Nanobody design against fibrinogen silencer binding protein

The target is fibrinogen silencer binding protein from Cyprinidae, possibly a single domain of it: MVGKARSSNFTLSEKLDLLRLVQPHIRILEEHTNKHAVIVDKNRCWDSIAERYNSFGGERPPRTAQGLRTLYKRLKESAKQEVLQRSHAQPEYRGSISEPTKRIMEMIPQLFHVGDKEPNPIRVQQF

The starting nanobody, numbered sequentially along its chain, is: EVQLVESGGGLVQAGGSLRLSCVASGIIIPGRILAWYRQPPGNERDWVATIHGDKTKAADSVKGRFTVSRDNAKNTLYLQMNSLEPEDTATYYCWDAKNEIWGQGTLVTVSS

The predicted pose of the binder on its target:
């Protein structure tokens, strides 16, 4: 039986720790081809991230590879939404960007450039 | 097939002690991340303690009172609970991180 035990909120520290562990693997984790070798490499990468996440850090619940992978997906989606919402705000209402979103913008600037092959000007304009 | 079966729950008075067992089958316990969680009545499941290799971690609310251990020959995970408080009343579950498998739970009731 699976209740809500694993749905407890990730703290800011946990989110930033995950992004730090993801950063060295961005090339493979953001590879979008569906080749078998890429899928295998991604899965091995998430297993490694989970092992390090669980041996790193202190008094916090353990997380699974799939749980961390899901958090990463959610953080990317939230980052896109945060940037989009701020692009609609008048300049005087634009607050600071959250720390996880700042990290994602640094790690994957192309995430904010969907369908556009221009050399990264949106990264500069958005912030 | 991977199964986890908890036992050892029951009614105990505040200040008492209880030892929970979680017998595993289909996995080898040494080297795994195994944990105890608990679900108080009407609440979400909360993390209690974890064993990973020779290292253990425990939630602040139980630190110093609860000890997680294992017996590799019996493929069994233990939770020793001392100085029990009414707030420790919950169904206790063991959990295997790799397969994301839960046991069925064992109820612990701590009366004042």

All structures and changes in binding described here come from prediction, not from measurement.

Round 1. The CDR2 edit K57S/A58H is expected to hurt, so the starting design stays. The binder's K57 hydrogen-bonds to the backbone of target N54 and G58, while its A58 only grazes target E59. Serine may be too short to make those bonds, and histidine adds bulk next door. The variant has no reliable pose, so neither explanation can be checked.

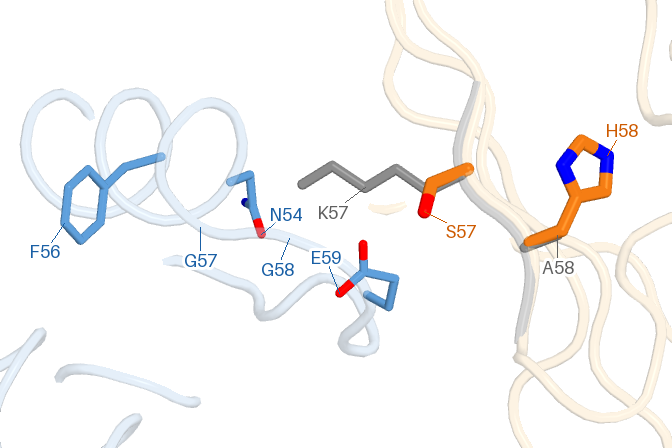
K57S/A58H overlaid on the earlier pose near target N54, G58 and E59, with old side chains gray, new ones orange and target residues blue. These views use one predicted model apiece and draw its polar contacts as dashes; the description keeps to bonds found in a majority of the models.

Round 2. I33F/T50A/W95T/E100L scores below the starting design and is dropped. The binder's I33 in CDR1, T50 in CDR2 and W95 in CDR3 all rest against target P62, and W95 and E100 lie against target T64. Reshaping so much of this surface together plausibly spoils the fit, but with the variant's placement uncertain, no single edit can be blamed.

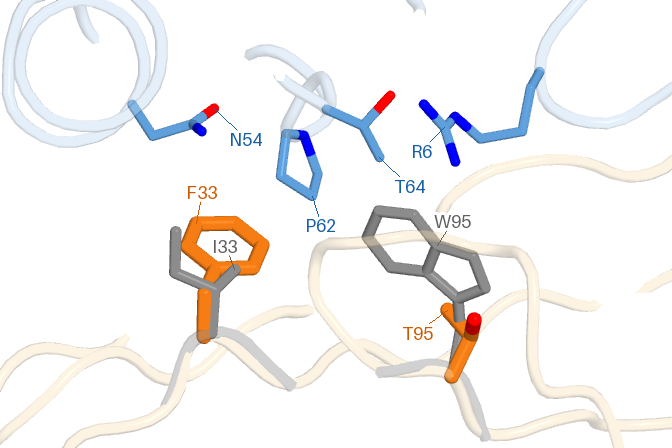
I33F and W95T overlaid on the earlier pose, with target R6, N54, P62 and T64.

Round 3. W95T/A97R, in CDR3, gives a predicted loss and is set aside. Threonine cannot supply the broad ring that W95 lays across target P62 and T64. Arginine puts a long, positive side chain where A97 merely brushes T64, in an arginine-rich part of the target. Either could explain why no convincing complex emerges.

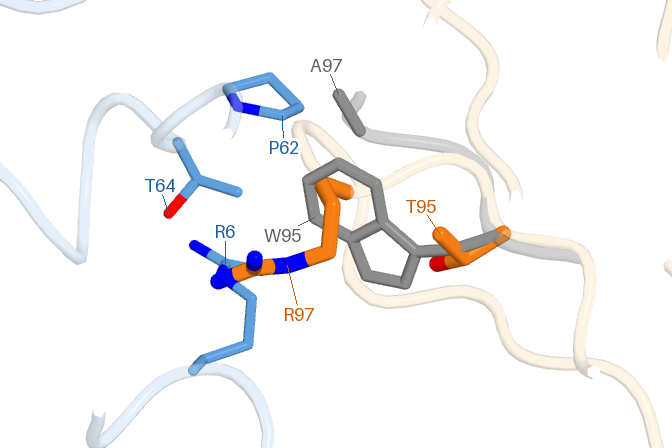
W95T/A97R overlaid on the earlier pose, with target R6, P62 and T64.

Round 4. T50S/H52N far outperforms the starting design in silico and becomes the best design so far. In CDR2, S50 keeps the contact that threonine makes with target P62, with one methyl group fewer. N52 gives up the histidine's hydrogen bond to target E51 and only skims target N54 and S55. These contacts do not explain so large a gain, though smaller side chains may let the binder settle more comfortably.

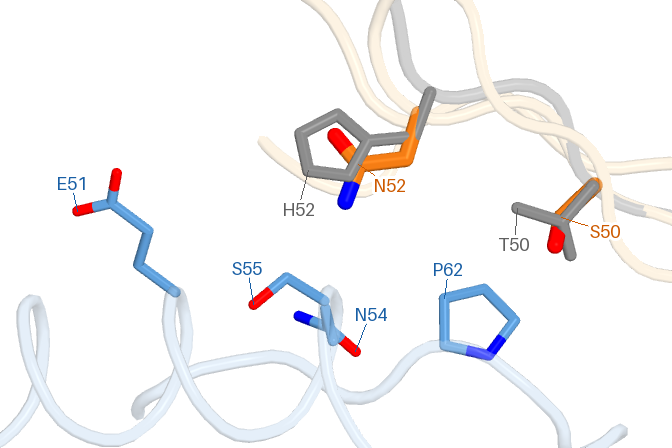
T50S/H52N beside target E51, N54, S55 and P62.

Round 5. With N52G/W95M, predicted affinity is lower than for the best design so far, and the pair is discarded. Glycine loses the light touch of N52 on the target. Methionine just reaches target P62, whereas tryptophan covers both P62 and T64, which suggests that a flexible chain is a poor substitute for the flat ring. Elsewhere, binder A97 comes to rest on P62, but binder K57 loses its bond to the target G58 backbone and approaches the similarly charged target R60.

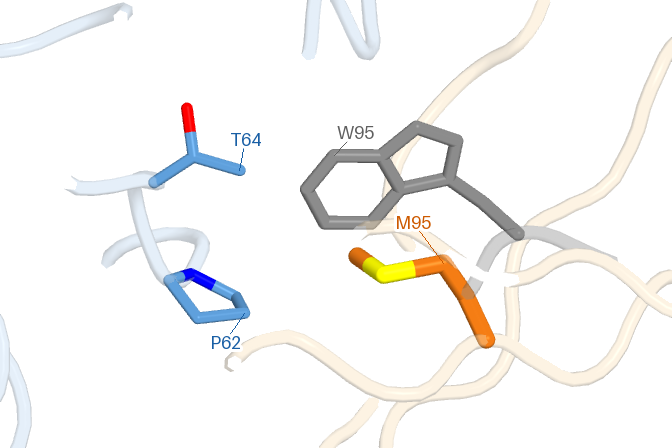
W95M beside target P62 and T64.

Round 6. S50T/N99T brings a large predicted loss and is not kept. It restores the methyl group at binder position 50, beside target P62, and alters a CDR3 residue with no consistent target contact. Crowding at position 50 is the more natural suspect. However, the variant cannot be placed with confidence, and the starting design does accommodate threonine there.

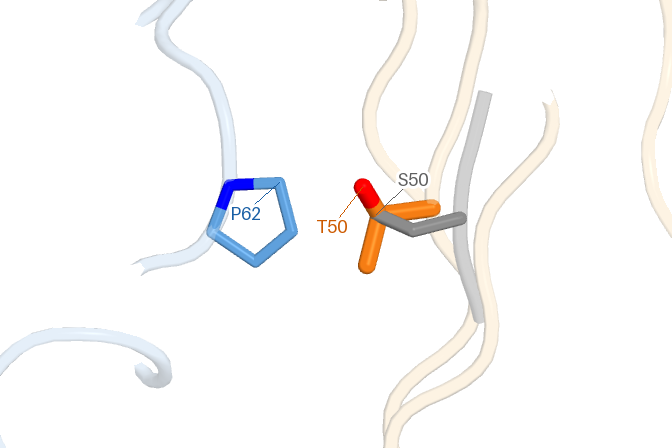
S50T beside target P62.

Round 7. I33A/S50P scores far below the best design so far, which stands. Alanine removes most of the hydrophobic side chain that lies against target N54 and P62. Proline replaces the serine touching P62 and constrains the binder's backbone. Both could undermine the surface that holds the target's proline, although there is no dependable pose to show it.

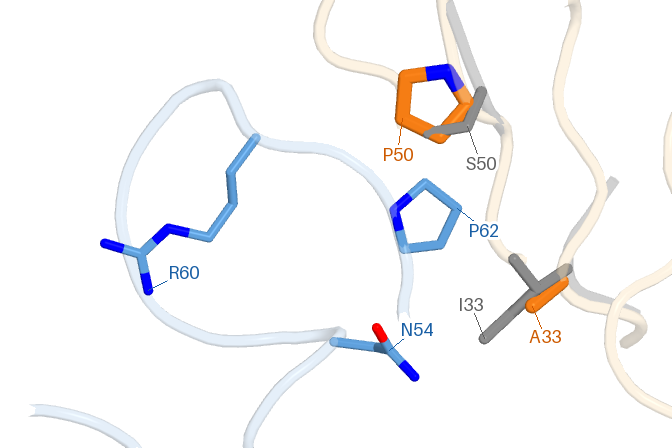
I33A/S50P overlaid on the earlier pose, with target N54, R60 and P62.

Round 8. A97N/E100D is expected to help, and both CDR3 edits are carried forward. Where alanine only brushes target T64, N97 hydrogen-bonds to the backbone of target R63, a partner well suited to an amide side chain. The shorter D100 still sits against T64. There are apparent costs: binder K57 loses its bond to the target G58 backbone, binder A58 loses a backbone bond to target E59, and binder D60 now lies near the negative charge of E59. The new bond may outweigh these, but the two edits are not tested separately.

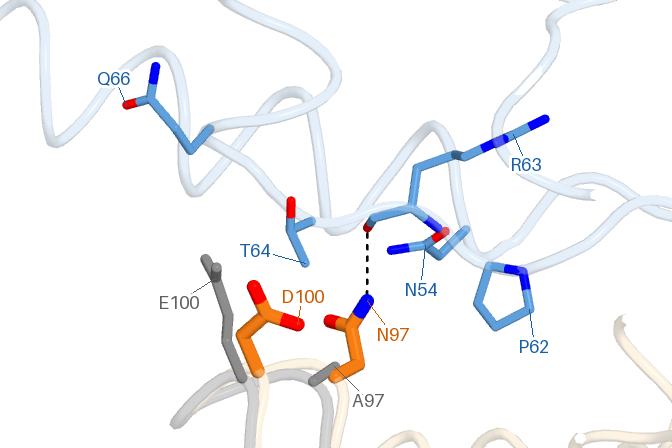
A97N/E100D beside target P62, R63 and T64.

Round 9. S50Y/N97K underperforms the best design so far by a wide margin in silico and is dropped. Tyrosine puts a large ring where a small serine meets target P62. Lysine replaces the amide bonded to the target R63 backbone with a longer, positive side chain. Crowding and charge repulsion are both plausible, but the binding arrangement is unresolved.

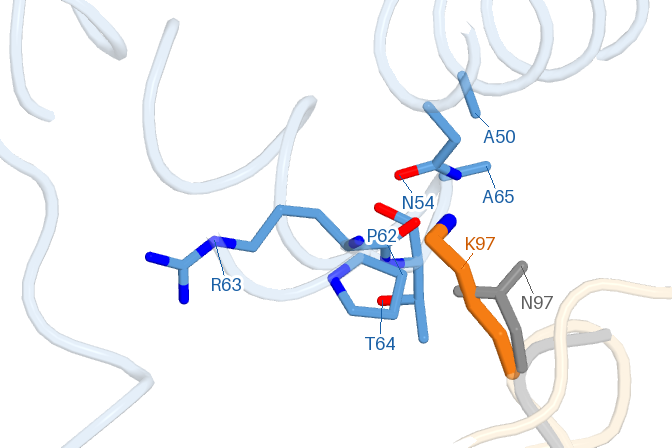
N97K overlaid on the earlier pose, with target P62, R63 and T64.

Round 10. P30S/I33L/K57V/N99T yields a predicted gain and becomes the best design so far. L33 lies against target N54 and P62, as isoleucine does. V57 only grazes target G58, giving up the bond that K57 has by now formed with the target R60 backbone, and framework R45 loses contact with target A5. Binder positions 30 and 99 make no lasting contact before or after. The contacts offer no clear reason for the gain, though removing a positive charge near R60 may contribute. The acceptance of N99T here adds to the suspicion on S50T in round 6.

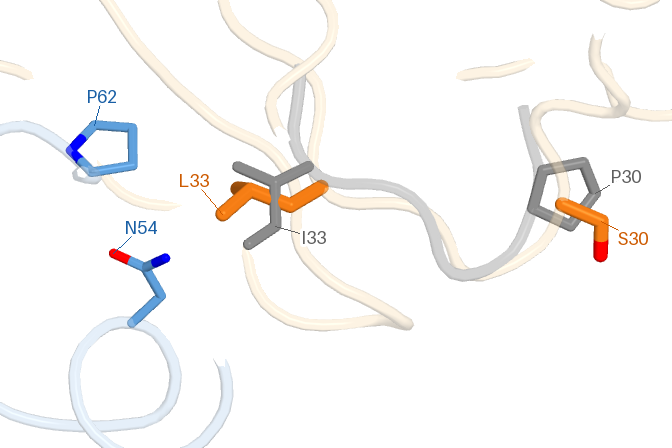
P30S and I33L, shown with target N54 and P62.

Round 11. L33E/A58V/N97K/K98I is expected to hurt badly and is discarded. Glutamate puts a charge where leucine covers target N54 and P62, and lysine again displaces the amide that bonds to the target R63 backbone. These seem likelier causes than the other edits, since binder A58 hardly touches target E59 and binder K98 has no regular partner. No trustworthy pose is available to confirm this.

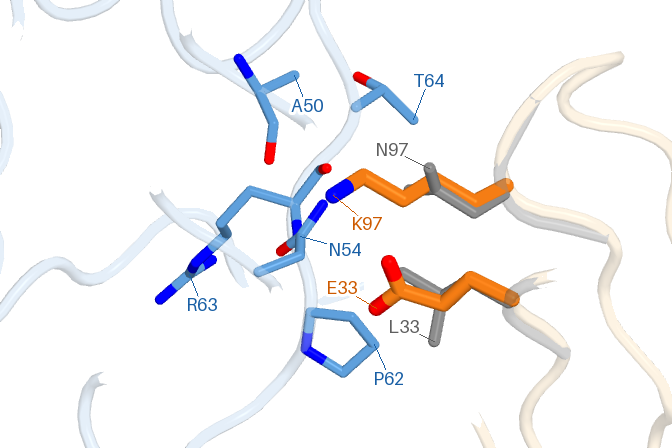
L33E and N97K overlaid on the earlier pose, with target N54, P62 and R63.

Round 12. For N52D/W95Y, predicted affinity is much lower, and the best design so far is retained. In that design, binder N52 hydrogen-bonds to the backbone of target N54. Aspartate lacks the amide's hydrogen-bond donor and only skims target N54 and S55. Y95 keeps just a faint contact with target T64, where tryptophan covers P62 as well. The binder also shifts position, so these losses may partly reflect the overall movement.

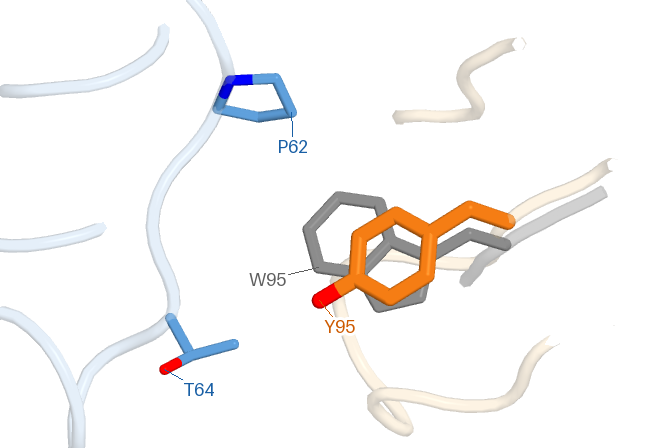
W95Y beside target P62 and T64.

Round 13. L33V/D100F scores well below the best design so far and is not adopted. Binder D100 at this stage forms a salt bridge with target R6 as well as lying against target T64, and phenylalanine cannot pair with that charge. Valine shortens the side chain reaching target N54 and P62. Both edits could remove useful contacts, though the variant's docking is too uncertain to tell.

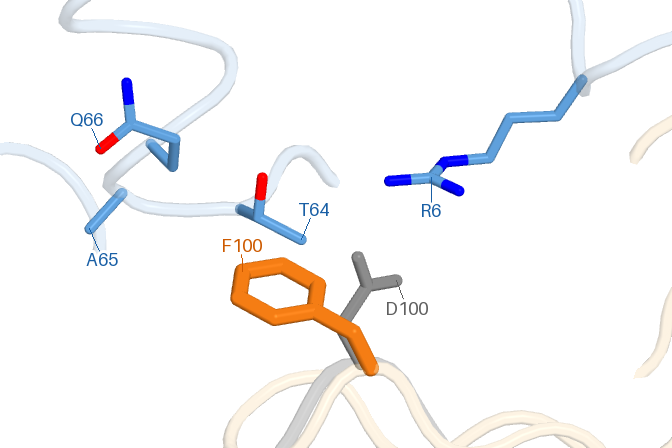
D100F overlaid on the earlier pose, with target R6, T64, A65 and Q66.

Round 14. L33E/S50T/D54G/N97V produces a large predicted loss and is set aside. Charge enters the hydrophobic contact with target P62, threonine enlarges a serine that now only just touches that proline, and valine's side chain cannot hydrogen-bond to target R63. The binder's D54, in CDR2, has no stable contact to lose. With no credible pose, the effects cannot be separated.

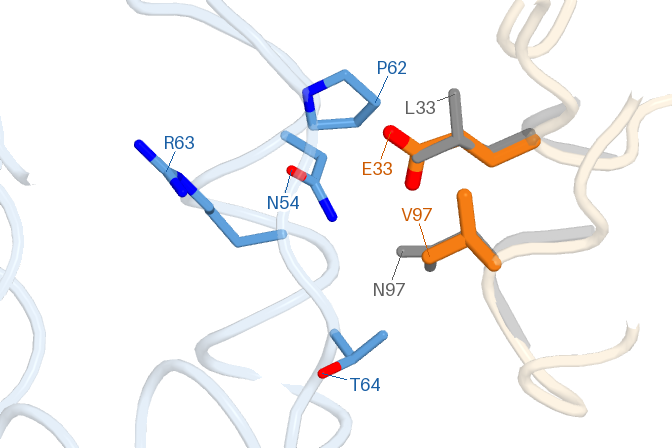
L33E and N97V overlaid on the earlier pose, with target N54, P62, R63 and T64.

Round 15. L33Y/W95M heavily underperforms the best design so far in silico and is dropped. Both edited residues rest on target P62, with L33 also meeting target N54 and W95 meeting target T64. A ring gained at position 33 does not appear to compensate for one lost at 95. The complex is poorly defined, but the result agrees with the thinner methionine contact in round 5.

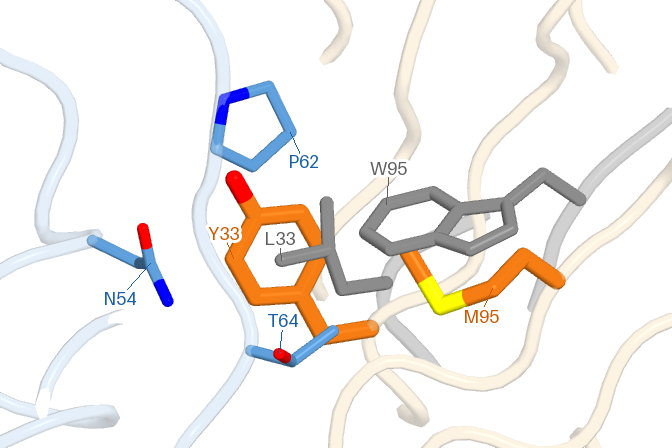
L33Y/W95M beside target N54, P62 and T64.

Round 16. L33I/N97A restores two starting residues and is expected to hurt considerably, so L33 and N97 stay. Isoleucine still lies against target N54 and P62, but alanine loses the bond to the target R63 backbone and only brushes T64. New contacts of binder V57 with target E59 and binder W95 with target R6 do not make up the difference. The missing hydrogen bond is the clearest candidate, although isoleucine's different shape may also matter.

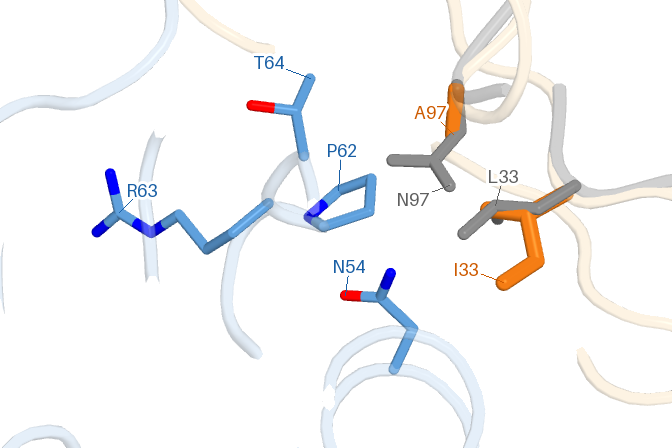
L33I/N97A beside target N54, P62, R63 and T64.

Round 17. Predicted affinity is far lower with L33V/N97M, which is discarded. Valine offers less reach toward target N54 and P62, and methionine has no amide for the target R63 backbone. The variant finds no clear placement, but its result fits the idea that position 97 needs a polar group of the right length.

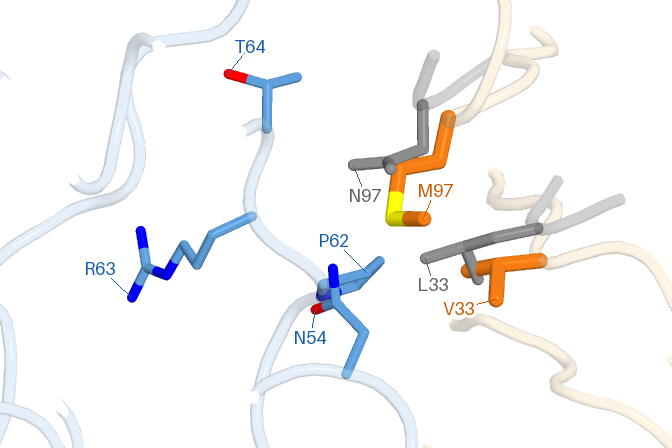
L33V/N97M beside target N54, P62, R63 and T64.

Round 18. L33Y/D100N scores far below the best design so far and is not kept. Tyrosine may be too bulky for the space leucine fills against target N54 and P62. Asparagine preserves the size of binder D100, beside target T64, but removes the charge that pairs with target R6. Both explanations remain inferences, since the variant has no reliable pose.

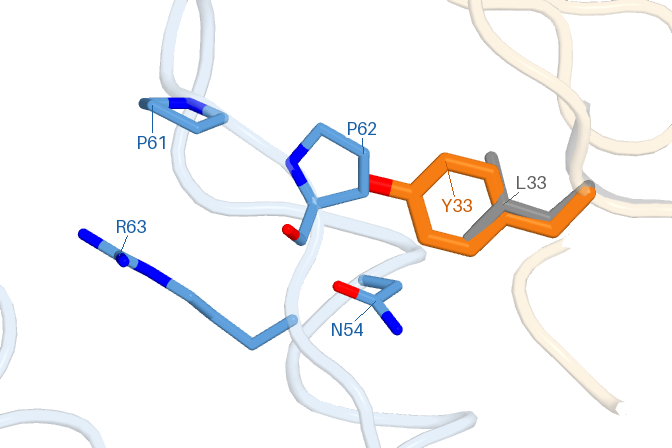
L33Y overlaid on the earlier pose, with target N54, P61, P62 and R63.

The best design overall is that of round 10, carrying P30S/I33L/T50S/H52N/K57V/A97N/N99T/E100D. It far outperforms the starting design in silico, and its interface is predicted with moderate confidence.

Its sequence is: EVQLVESGGGLVQAGGSLRLSCVASGIIISGRLLAWYRQPPGNERDWVASINGDKTVAADSVKGRFTVSRDNAKNTLYLQMNSLEPEDTATYYCWDNKTDIWGQGTLVTVSS

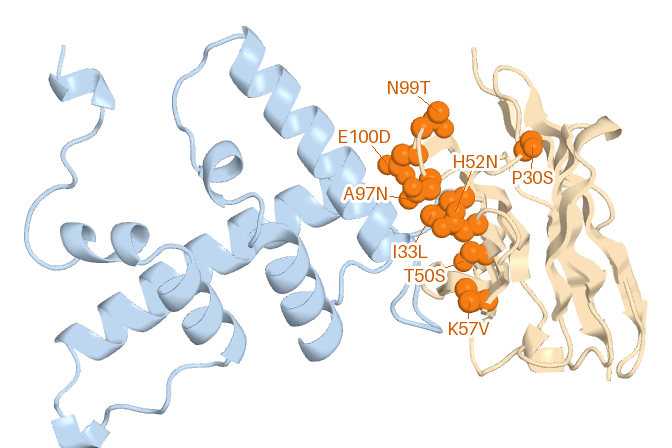
The final complex, with the target pale blue, the binder pale orange and side chains that differ from the start shown as orange spheres.

The predictions favor a binder that cradles the target loop from E59 to T64, centered on P62. They favor leucine at binder position 33, against target N54 and P62, and tryptophan at 95, across P62 and T64. Framework W47, never edited, lies along target E59 to P62. Beside this hydrophobic core, a small serine is preferred at binder position 50.

Around the core, the predictions favor short polar side chains. Binder N52 bonds to the backbone of target N54, binder N97 bonds to the backbone of target R63, and binder D100 pairs with target R6. The framework also contributes, with W102 against R6 and K63 in a salt bridge with target E59, although binder D60 remains close to that same negative charge.

The predictions argue against replacing W95, putting charged, aromatic or smaller residues at 33, enlarging 50, exchanging the amides at 52 and 97, or removing the negative charge at 100. Because every round combines edits, these preferences are inferred from patterns across variants and are not isolated effects of single residues.